# Fitting a minibinder to protocatechuate 3,4-dioxygenase subunit alpha

A surface that mixes hydrophobic side chains with charged groups and exposed backbone poses a chemical problem: a binder must cover the nonpolar parts without stranding polar groups away from water and hydrogen-bond partners. The site considered here, on the alpha subunit of protocatechuate 3,4-dioxygenase from Streptosporangium, presented such a mixture across several strands and loops.

Target sequence: MPAPSLPPTPSQTVGPFFAYALPYAEGPFAVSEDHPDAIELHGRVLDGAGEPVPDALLEICQPGLFGRCPTEADGSYRFRTARPDTYIPLLVFARGLLKPVWTRVYLTGDAPFLAGLDPVRRGTLVASPSGERSYRFDVRLQGDRETVFLHHVPPRG

Starting minibinder, 63 residues: NRPFTSYFEDEDGNFYVLQRAPSGEMKLFEFSDDGDYYEIEDPEEFLRERGLEDYSKLKSFYQ

Predicted complex (target, then binder):
Amino acid sequence: MPAPSLPPTPSQTVGPFFAYALPYAEGPFAVSEDHPDAIELHGRVLDGAGEPVPDALLEICQPGLFGRCPTEADGSYRFRTARPDTYIPLLVFARGLLKPVWTRVYLTGDAPFLAGLDPVRRGTLVASPSGERSYRFDVRLQGDRETVFLHHVPPRG
Amino acid sequence: NRPFTSYFEDEDGNFYVLQRAPSGEMKLFEFSDDGDYYEIEDPEEFLRERGLEDYSKLKSFYQ
């Protein structure tokens, strides 16, 4: 039996990922309140048991826009951003993921990319209207309704 | 300062994520094979020691 480092550091995994991330006060607000195309994007990050993930970090990146939002204790997040031409790219950091995961948030179900997915998986990428300029998108990290995460495989450098 | 998140891997396969806030503050994390992570102090020095201070080998998650 080799003498690996003991796993005495499980107590360190109690520390929230939030303590090591770089949120900032205006992070959720990628555009001003009076931006003509402003929308709210909100939801929860859920684990495979459907329980909230309180130590996750989400980021959105659209042309010229960037948002960063940690989850709350109940797993909730929110952004104010601009209505996308096609989709909102979404990056999720959460303890238990080997690496951050990337997905797309579509506001309608008619994009050509979605037609290539079976209906259940397609549905995981389409946000639900929750108000006039508000959309709900839950991120499910595992399980039958797991959000489709896209493999972000860069060319080898 | 433009905020961003980028990543890179070293030649040993270690995975790193670099974050920047609008203030210019940066944090650098090394991810282990089991999903644990550690903050690396002094991200600018770490990048400089590896020839990454110009960000030329940093990659974007967003495509």

All structures and binding effects described here were computed rather than measured. Each variant was made from, and compared with, the best design so far.

## 1. Binder positions 9 and 36

Mutating glutamate 9 to aspartate and aspartate 36 to glutamate left predicted binding about the same. The shorter Asp9 lost a salt bridge to target Lys99, while residue 36 merely brushed target Val14 instead of Thr13. Binder Phe31 gained contact with target Phe18, possibly in compensation. The starting design was retained.

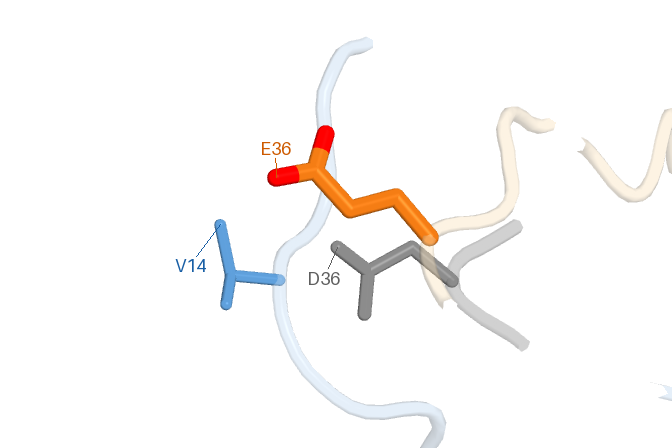
Aspartate 36 to glutamate beside target Val14, with the old side chain gray, the new one orange and the target blue. Each close-up shows one of several predicted models, with close polar atoms joined by dashes; the text goes by what most predictions agree on, which may be fewer bonds.

## 2. Binder positions 21 and 62

Changing alanine 21 to glutamate and tyrosine 62 to tryptophan gave a much poorer predicted binder, with no reliable placement on the target. Binder Ala21 had touched target Leu22, and Tyr62 had hydrogen-bonded to target Glu59 while resting against Cys61, Phe66 and Leu91. Either a charge beside leucine or an oversized ring could have been responsible.

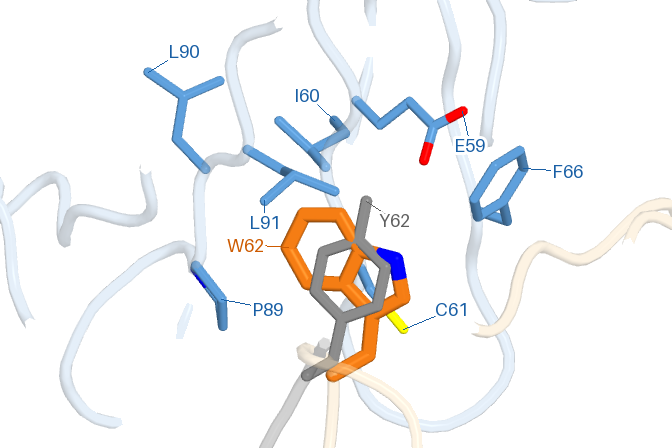
Tyrosine 62 to tryptophan among target Glu59, Cys61, Phe66 and Leu91.

## 3. Binder positions 29 and 61

Phenylalanine 29 to methionine and phenylalanine 61 to alanine made little difference to predicted binding and were not kept. Met29 still reached target Tyr20, but Ala61 only grazed target Leu91 and Trp102, where the ring had covered Leu91 and Pro100. That ring therefore appeared dispensable in this setting.

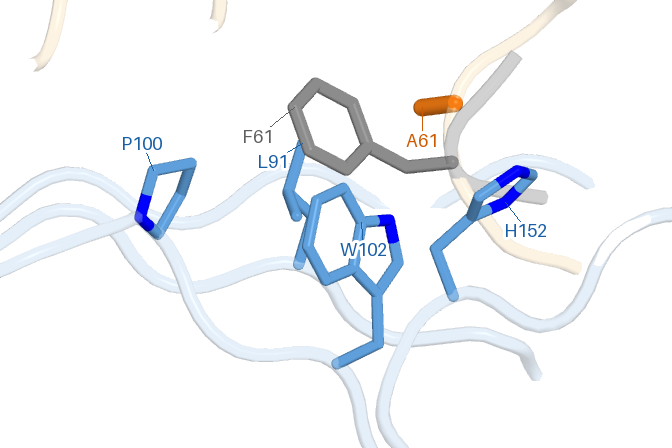
Phenylalanine 61 to alanine near target Leu91, Pro100 and Trp102.

## 4. Binder positions 29, 31, 60 and 63

Phenylalanine 29 to methionine, phenylalanine 31 to leucine, serine 60 to leucine and glutamine 63 to leucine were predicted to weaken binding greatly. No dependable complex emerged. Since Met29 had been tolerated in variant 3, likelier causes were losing the Phe31 ring against target Phe93 or adding leucines at positions with little target contact.

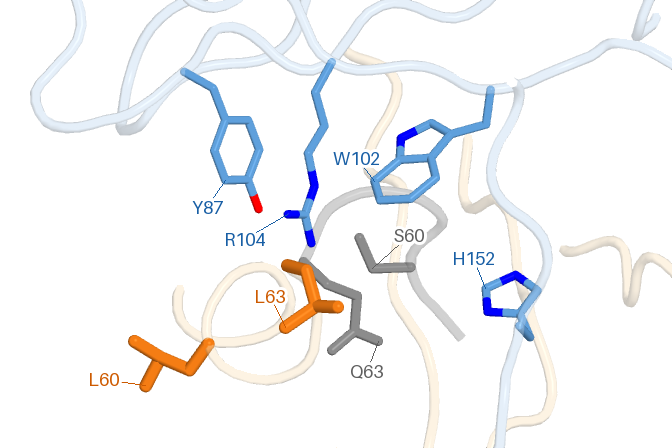
Glutamine 63 and serine 60 to leucine, with target Tyr87 and Trp102.

## 5. Binder positions 4, 17, 60 and 62

The variant combining phenylalanine 4 to tryptophan, valine 17 to tyrosine, serine 60 to aspartate and tyrosine 62 to leucine was a far poorer predicted binder. Its position on the target was uncertain. Tyrosine may have been too large where Val17 had met target Phe93, and Leu62 lacked the hydroxyl that had bonded to target Glu59.

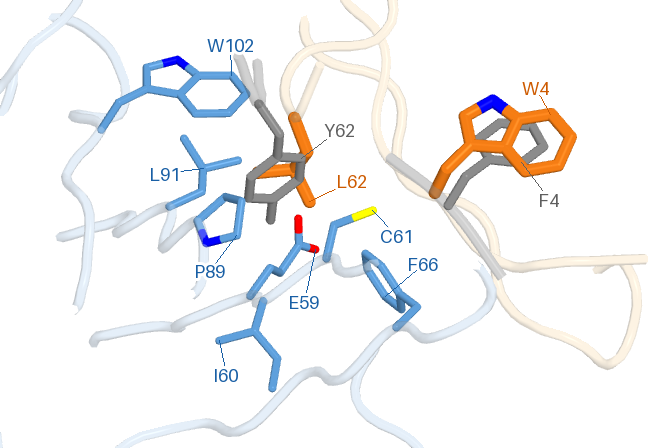
Tyrosine 62 to leucine and phenylalanine 4 to tryptophan, with target Glu59, Phe66 and Leu91.

## 6. Binder positions 25, 26 and 37

With glutamate 25 to glutamine, methionine 26 to glutamine and tyrosine 37 to tryptophan, predicted binding weakened sharply, leaving no trustworthy arrangement. Residues 25 and 26 had bordered target Leu22. Tyr37 had hydrogen-bonded to the backbone of target Pro16 and Phe17, a geometry that tryptophan might not reproduce.

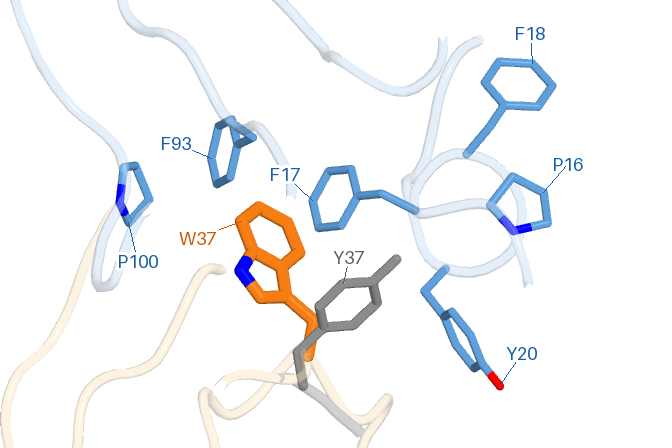
Tyrosine 37 to tryptophan, overlaid on the earlier pose near target Pro16, Phe17 and Tyr20.

## 7. Binder positions 5, 19 and 34

Threonine 5 to serine, glutamine 19 to phenylalanine and aspartate 34 to isoleucine were predicted to strengthen binding, and all three were carried forward. Gln19 had contacted only target Leu22, hydrogen-bonding to its backbone. Phe19 gave up that bond but lay against target Leu22, Leu57, Arg68 and Phe93. Ser5 kept a hydrogen bond to target Glu59 and lost one to Arg68, while Ile34 remained peripheral. Burying a ring among mostly nonpolar neighbours plausibly supplied the gain, although no variant isolated it.

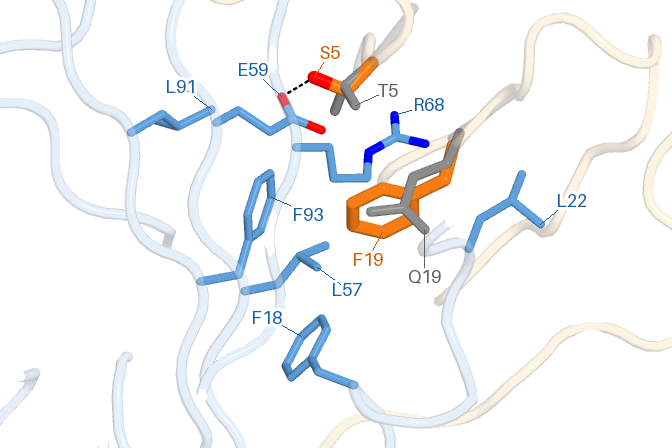
Glutamine 19 to phenylalanine and threonine 5 to serine, with target Leu22, Leu57, Glu59, Arg68 and Phe93.

## 8. Binder positions 3, 9, 29 and 39

Proline 3 to glutamate, glutamate 9 to arginine, phenylalanine 29 to threonine and glutamate 39 to glutamine produced a much poorer predicted binder that could not be placed reliably. Arg9 may have repelled target Lys99, formerly a salt-bridge partner. Also at risk were the nonpolar contacts of Pro3 with target Cys61 and Phe66, and of Phe29 with target Ala21.

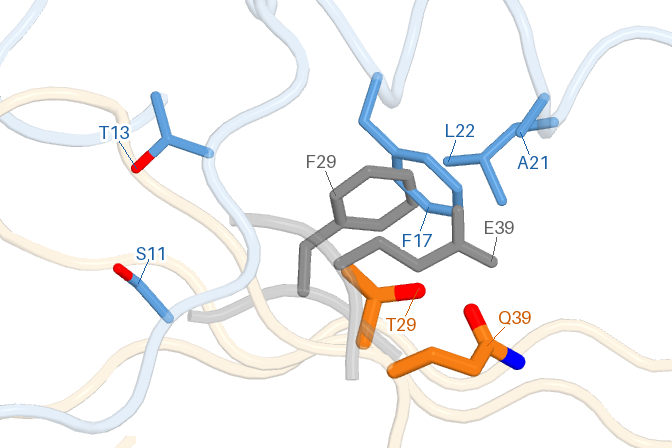
Phenylalanine 29 to threonine and glutamate 39 to glutamine, with target Ser11, Phe17 and Ala21.

## 9. Binder positions 2, 5 and 21

Mutating arginine 2 to phenylalanine, serine 5 to threonine and alanine 21 to tyrosine was predicted to weaken binding severely. No convincing pose was found. Arg2 had lacked a steady partner, Ser5 had bonded to target Glu59, and binder Ala21 had touched target Leu22 and Tyr24. These contacts did not explain the loss.

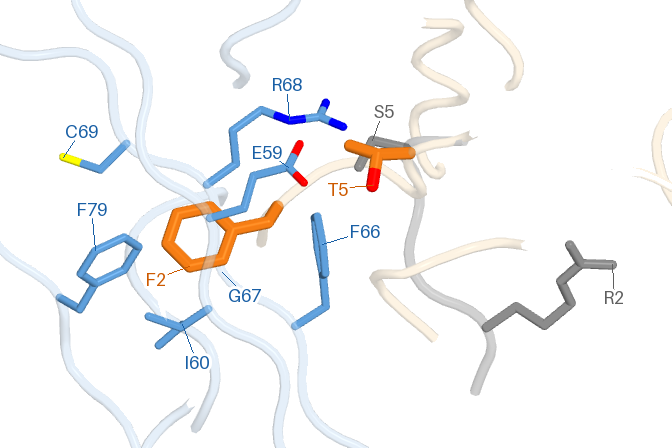
Serine 5 to threonine and arginine 2 to phenylalanine, overlaid on the earlier pose near target Glu59, Phe66 and Arg68.

## 10. Binder positions 4, 29 and 41

Phenylalanine 4 to threonine, phenylalanine 29 to arginine and glutamate 41 to aspartate yielded a far poorer predicted binder of uncertain orientation. Phe4 had rested on target Phe66 and Phe29 on target Ala21, whereas Glu41 had no lasting contact. Replacing both rings with polar groups probably sacrificed hydrophobic burial.

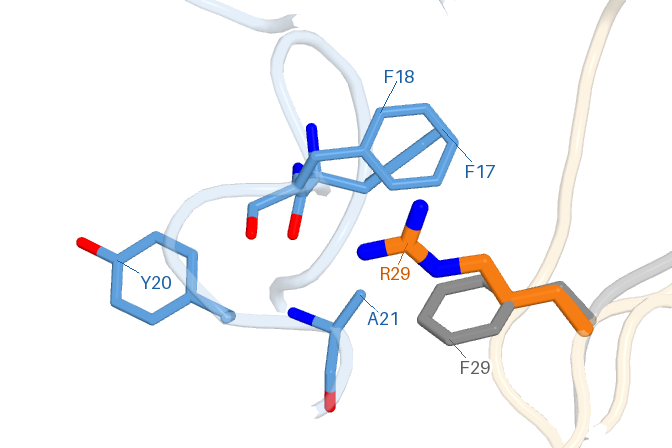
Phenylalanine 29 to arginine, overlaid on the earlier pose near target Phe17, Tyr20 and Ala21.

## 11. Binder positions 7 and 30

Tyrosine 7 to asparagine and glutamate 30 to arginine were predicted to weaken binding. Asn7, presumably too short, lost the tyrosine's contact with target His152, and binder Phe31 parted from target Phe93. Residue 30 had no steady target partner in either form, though its charge reversal could have acted indirectly.

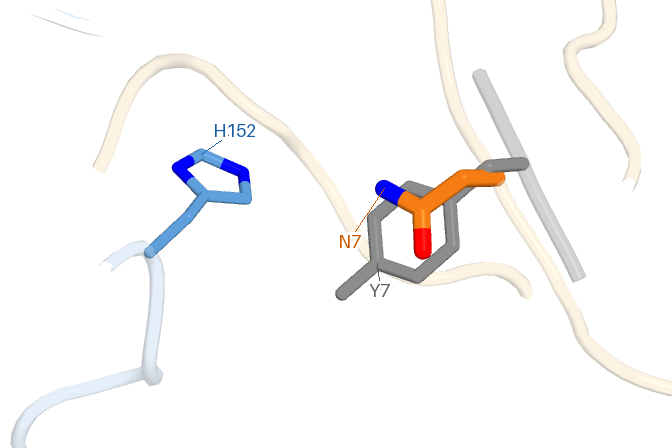
Tyrosine 7 to asparagine beside target His152.

## 12. Binder positions 15, 25 and 61

Changing phenylalanine 15 to lysine, glutamate 25 to aspartate and phenylalanine 61 to arginine made a much poorer predicted binder. Lys15 abandoned target Lys99 and Pro100, and Asp25 left target Leu22. Arg61 traded packing against target Leu91, Phe93 and Pro100 for a backbone hydrogen bond to Val153 as the binder shifted. Positive charges seemed ill suited to a hydrophobic patch bordered by lysine.

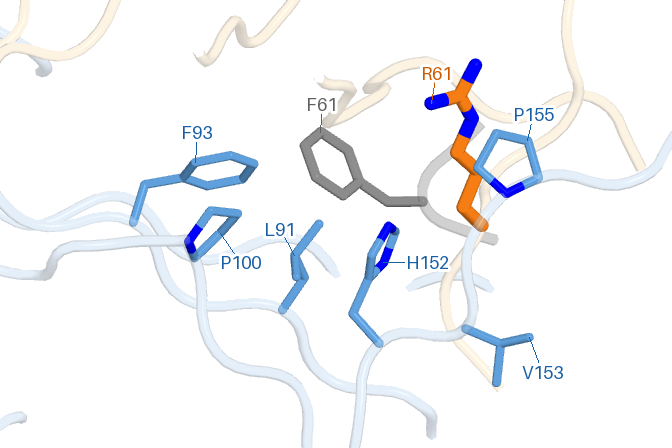
Phenylalanine 61 to arginine near target Leu91, Phe93, Pro100 and Val153.

## 13. Binder positions 5, 21, 29 and 62

Serine 5 to threonine, alanine 21 to tyrosine, phenylalanine 29 to isoleucine and tyrosine 62 to phenylalanine gave a better predicted binder, which became the best design so far. In a shifted pose, Thr5 hydrogen-bonded to both target Glu59 and Arg68, Tyr21 added a bond to the backbone of target Leu22, and Ile29 met target Phe17 and Leu22. Phe62 lost the hydroxyl bond to target Glu59 but nestled against Glu59, Ile60, Cys61, Pro89 and Leu91.

Thr5 and Tyr21 had also appeared in the much poorer variant 9. Their value apparently depended on the accompanying mutations, perhaps because those permitted the shift.

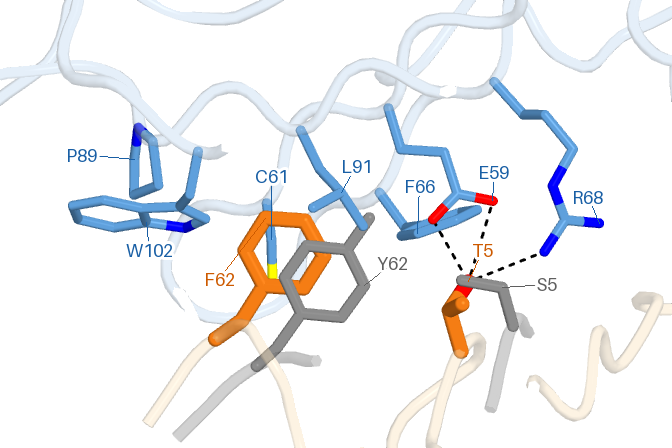
Tyrosine 62 to phenylalanine and serine 5 to threonine, with target Glu59, Cys61, Arg68 and Leu91.

## 14. Binder positions 17, 29, 33 and 62

Valine 17 to leucine, isoleucine 29 to alanine, aspartate 33 to phenylalanine and phenylalanine 62 to tryptophan were predicted to weaken binding greatly, with no credible complex. Alanine probably could not span target Phe17 and Leu22, and Leu17 might have crowded target Phe93. As in variant 2, Trp62 may have been too bulky beside target Cys61 and Leu91.

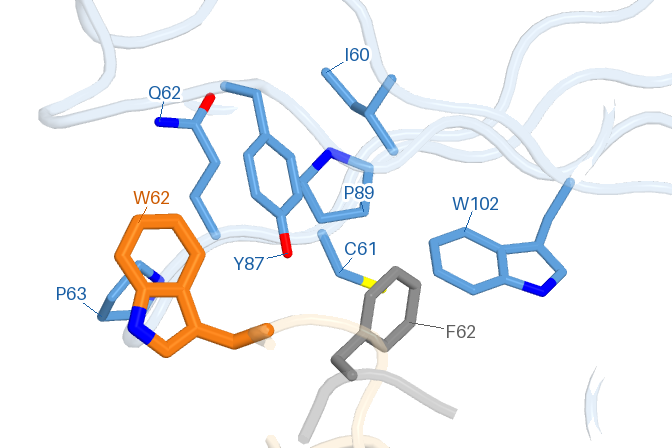
Phenylalanine 62 to tryptophan near target Ile60, Cys61 and Pro89.

## 15. Binder positions 29, 33, 37 and 61

The variant with isoleucine 29 to glutamine, aspartate 33 to serine, tyrosine 37 to phenylalanine and phenylalanine 61 to proline was a far poorer predicted binder. Its placement was unresolved. Tyr37 had by now been bonding to the backbone of target Ala94, Gly96 and Leu97, which a ring without a hydroxyl cannot do. Gln29 put polarity at a hydrophobic contact, and Pro61 may have disturbed a backbone bond to target Trp102.

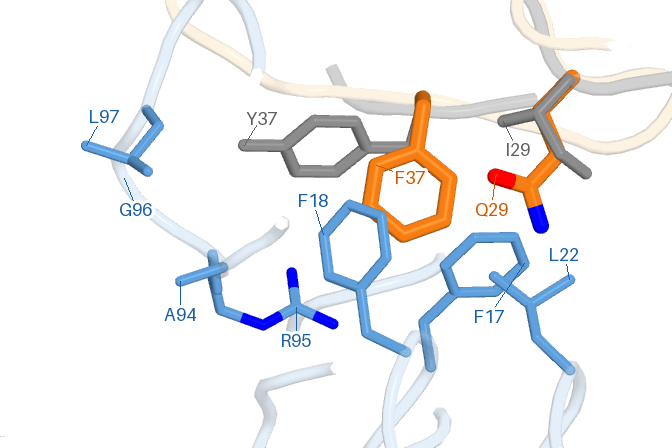
Tyrosine 37 to phenylalanine and isoleucine 29 to glutamine, overlaid on the earlier pose near target Phe17, Ala94, Gly96 and Leu97.

## 16. Binder positions 15, 27, 37 and 61

After phenylalanine 15 to asparagine, lysine 27 to leucine, tyrosine 37 to methionine and phenylalanine 61 to tyrosine, predicted binding was much weaker. The binder moved, and Asn15 lost target Lys99 and Pro100. Leu27 and Met37 both touched target Phe17 but forfeited their predecessors' hydrogen bonds to the target backbone. Tyr61 preserved the earlier contacts, suggesting that the damage lay elsewhere.

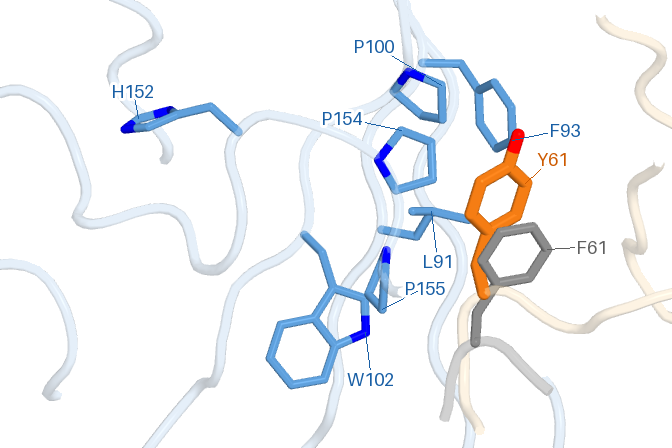
Phenylalanine 61 to tyrosine near target Leu91, Pro100 and Trp102.

## 17. Binder positions 21, 36 and 61

Tyrosine 21 to glycine, aspartate 36 to histidine and phenylalanine 61 to methionine resulted in a much poorer predicted binder with an altered pose. Gly21 lost the hydrogen bond to target Leu22 and the packing against Leu22 and Tyr24, and may also have loosened its own strand. This seemed the likeliest cause, since Met61 still covered target Leu91 and Pro100 and residue 36 had no steady partner.

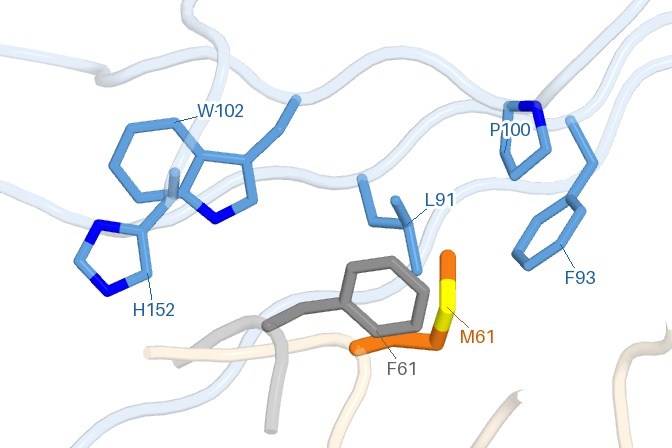
Phenylalanine 61 to methionine near target Leu91, Pro100 and Trp102.

## 18. Binder positions 2 and 6

Arginine 2 to phenylalanine and serine 6 to arginine were predicted to strengthen binding, and both were kept. Unlike Arg2, Phe2 settled against target Gly64, Leu65 and Phe66, while residue 6 remained without steady contact. Binder Asp36 gained a hydrogen bond to target Gln12, although backbone bonds to target Arg68 and Trp102 disappeared. Wider hydrophobic coverage plausibly helped, but Phe2 had not rescued variant 9, and Arg6 may have contributed indirectly.

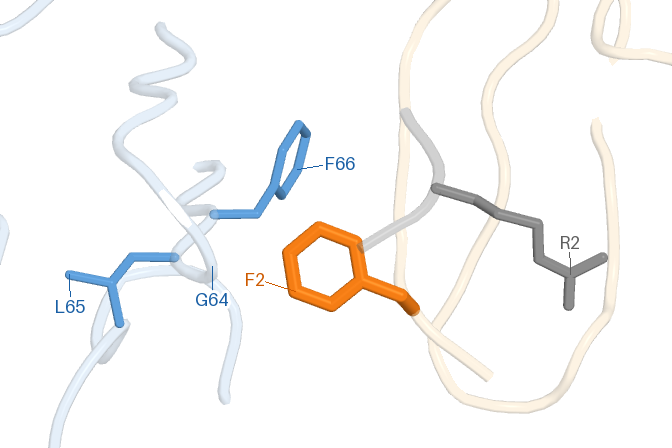
Arginine 2 to phenylalanine beside target Gly64, Leu65 and Phe66.

## 19. Binder positions 4, 31 and 61

Mutating phenylalanine 4 to tyrosine, phenylalanine 31 to histidine and phenylalanine 61 to leucine gave a far poorer predicted binder. Residue 4 lost its backbone hydrogen bond to target Arg68, and the more polar His31 only skimmed target Phe18 and Phe93, where phenylalanine had packed. Leu61 retained its neighbours, making the other mutations the likelier causes.

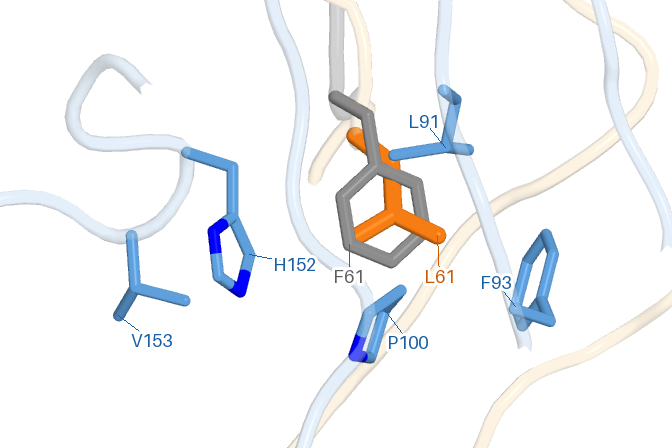
Phenylalanine 61 to leucine near target Leu91, Phe93, Pro100 and His152.

## The resulting design and the needs of the site

Variant 18 was the best overall, accumulating the mutations of variants 7, 13 and 18, with position 5 restored to threonine. It was a far better predicted binder than the starting design, and its interface was modelled with confidence.

Final sequence: NFPFTRYFEDEDGNFYVLFRYPSGEMKLIEFSDIGDYYEIEDPEEFLRERGLEDYSKLKSFFQ

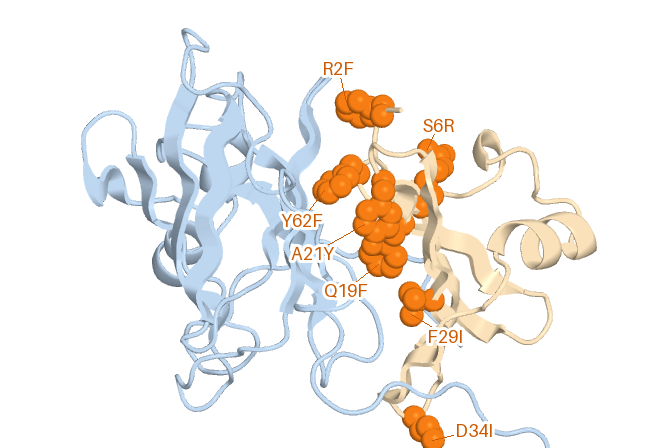
The final complex, with the target pale blue, the binder pale orange and side chains differing from the start as orange spheres.

The predictions favoured broad hydrophobic coverage: binder Phe19 and Phe31 around target Phe93, Ile29 against target Phe17 and Leu22, Phe15 on target Lys99 and Pro100, Phe2 beside target Phe66, and Phe62 by target Cys61 and Leu91. They also favoured hydroxyls with defined partners, namely Thr5 at target Glu59 and Arg68, and Tyr21 and Tyr37 at the backbone of target loops. Binder Phe61 and the Glu9 salt bridge appeared less critical, at least in the starting design.

Because mutations came in groups, these individual preferences remained inferences. Within that limit, the predictions argued against charged or small polar replacements at the hydrophobic contacts, tryptophan at position 62, and replacing the tyrosine at position 37.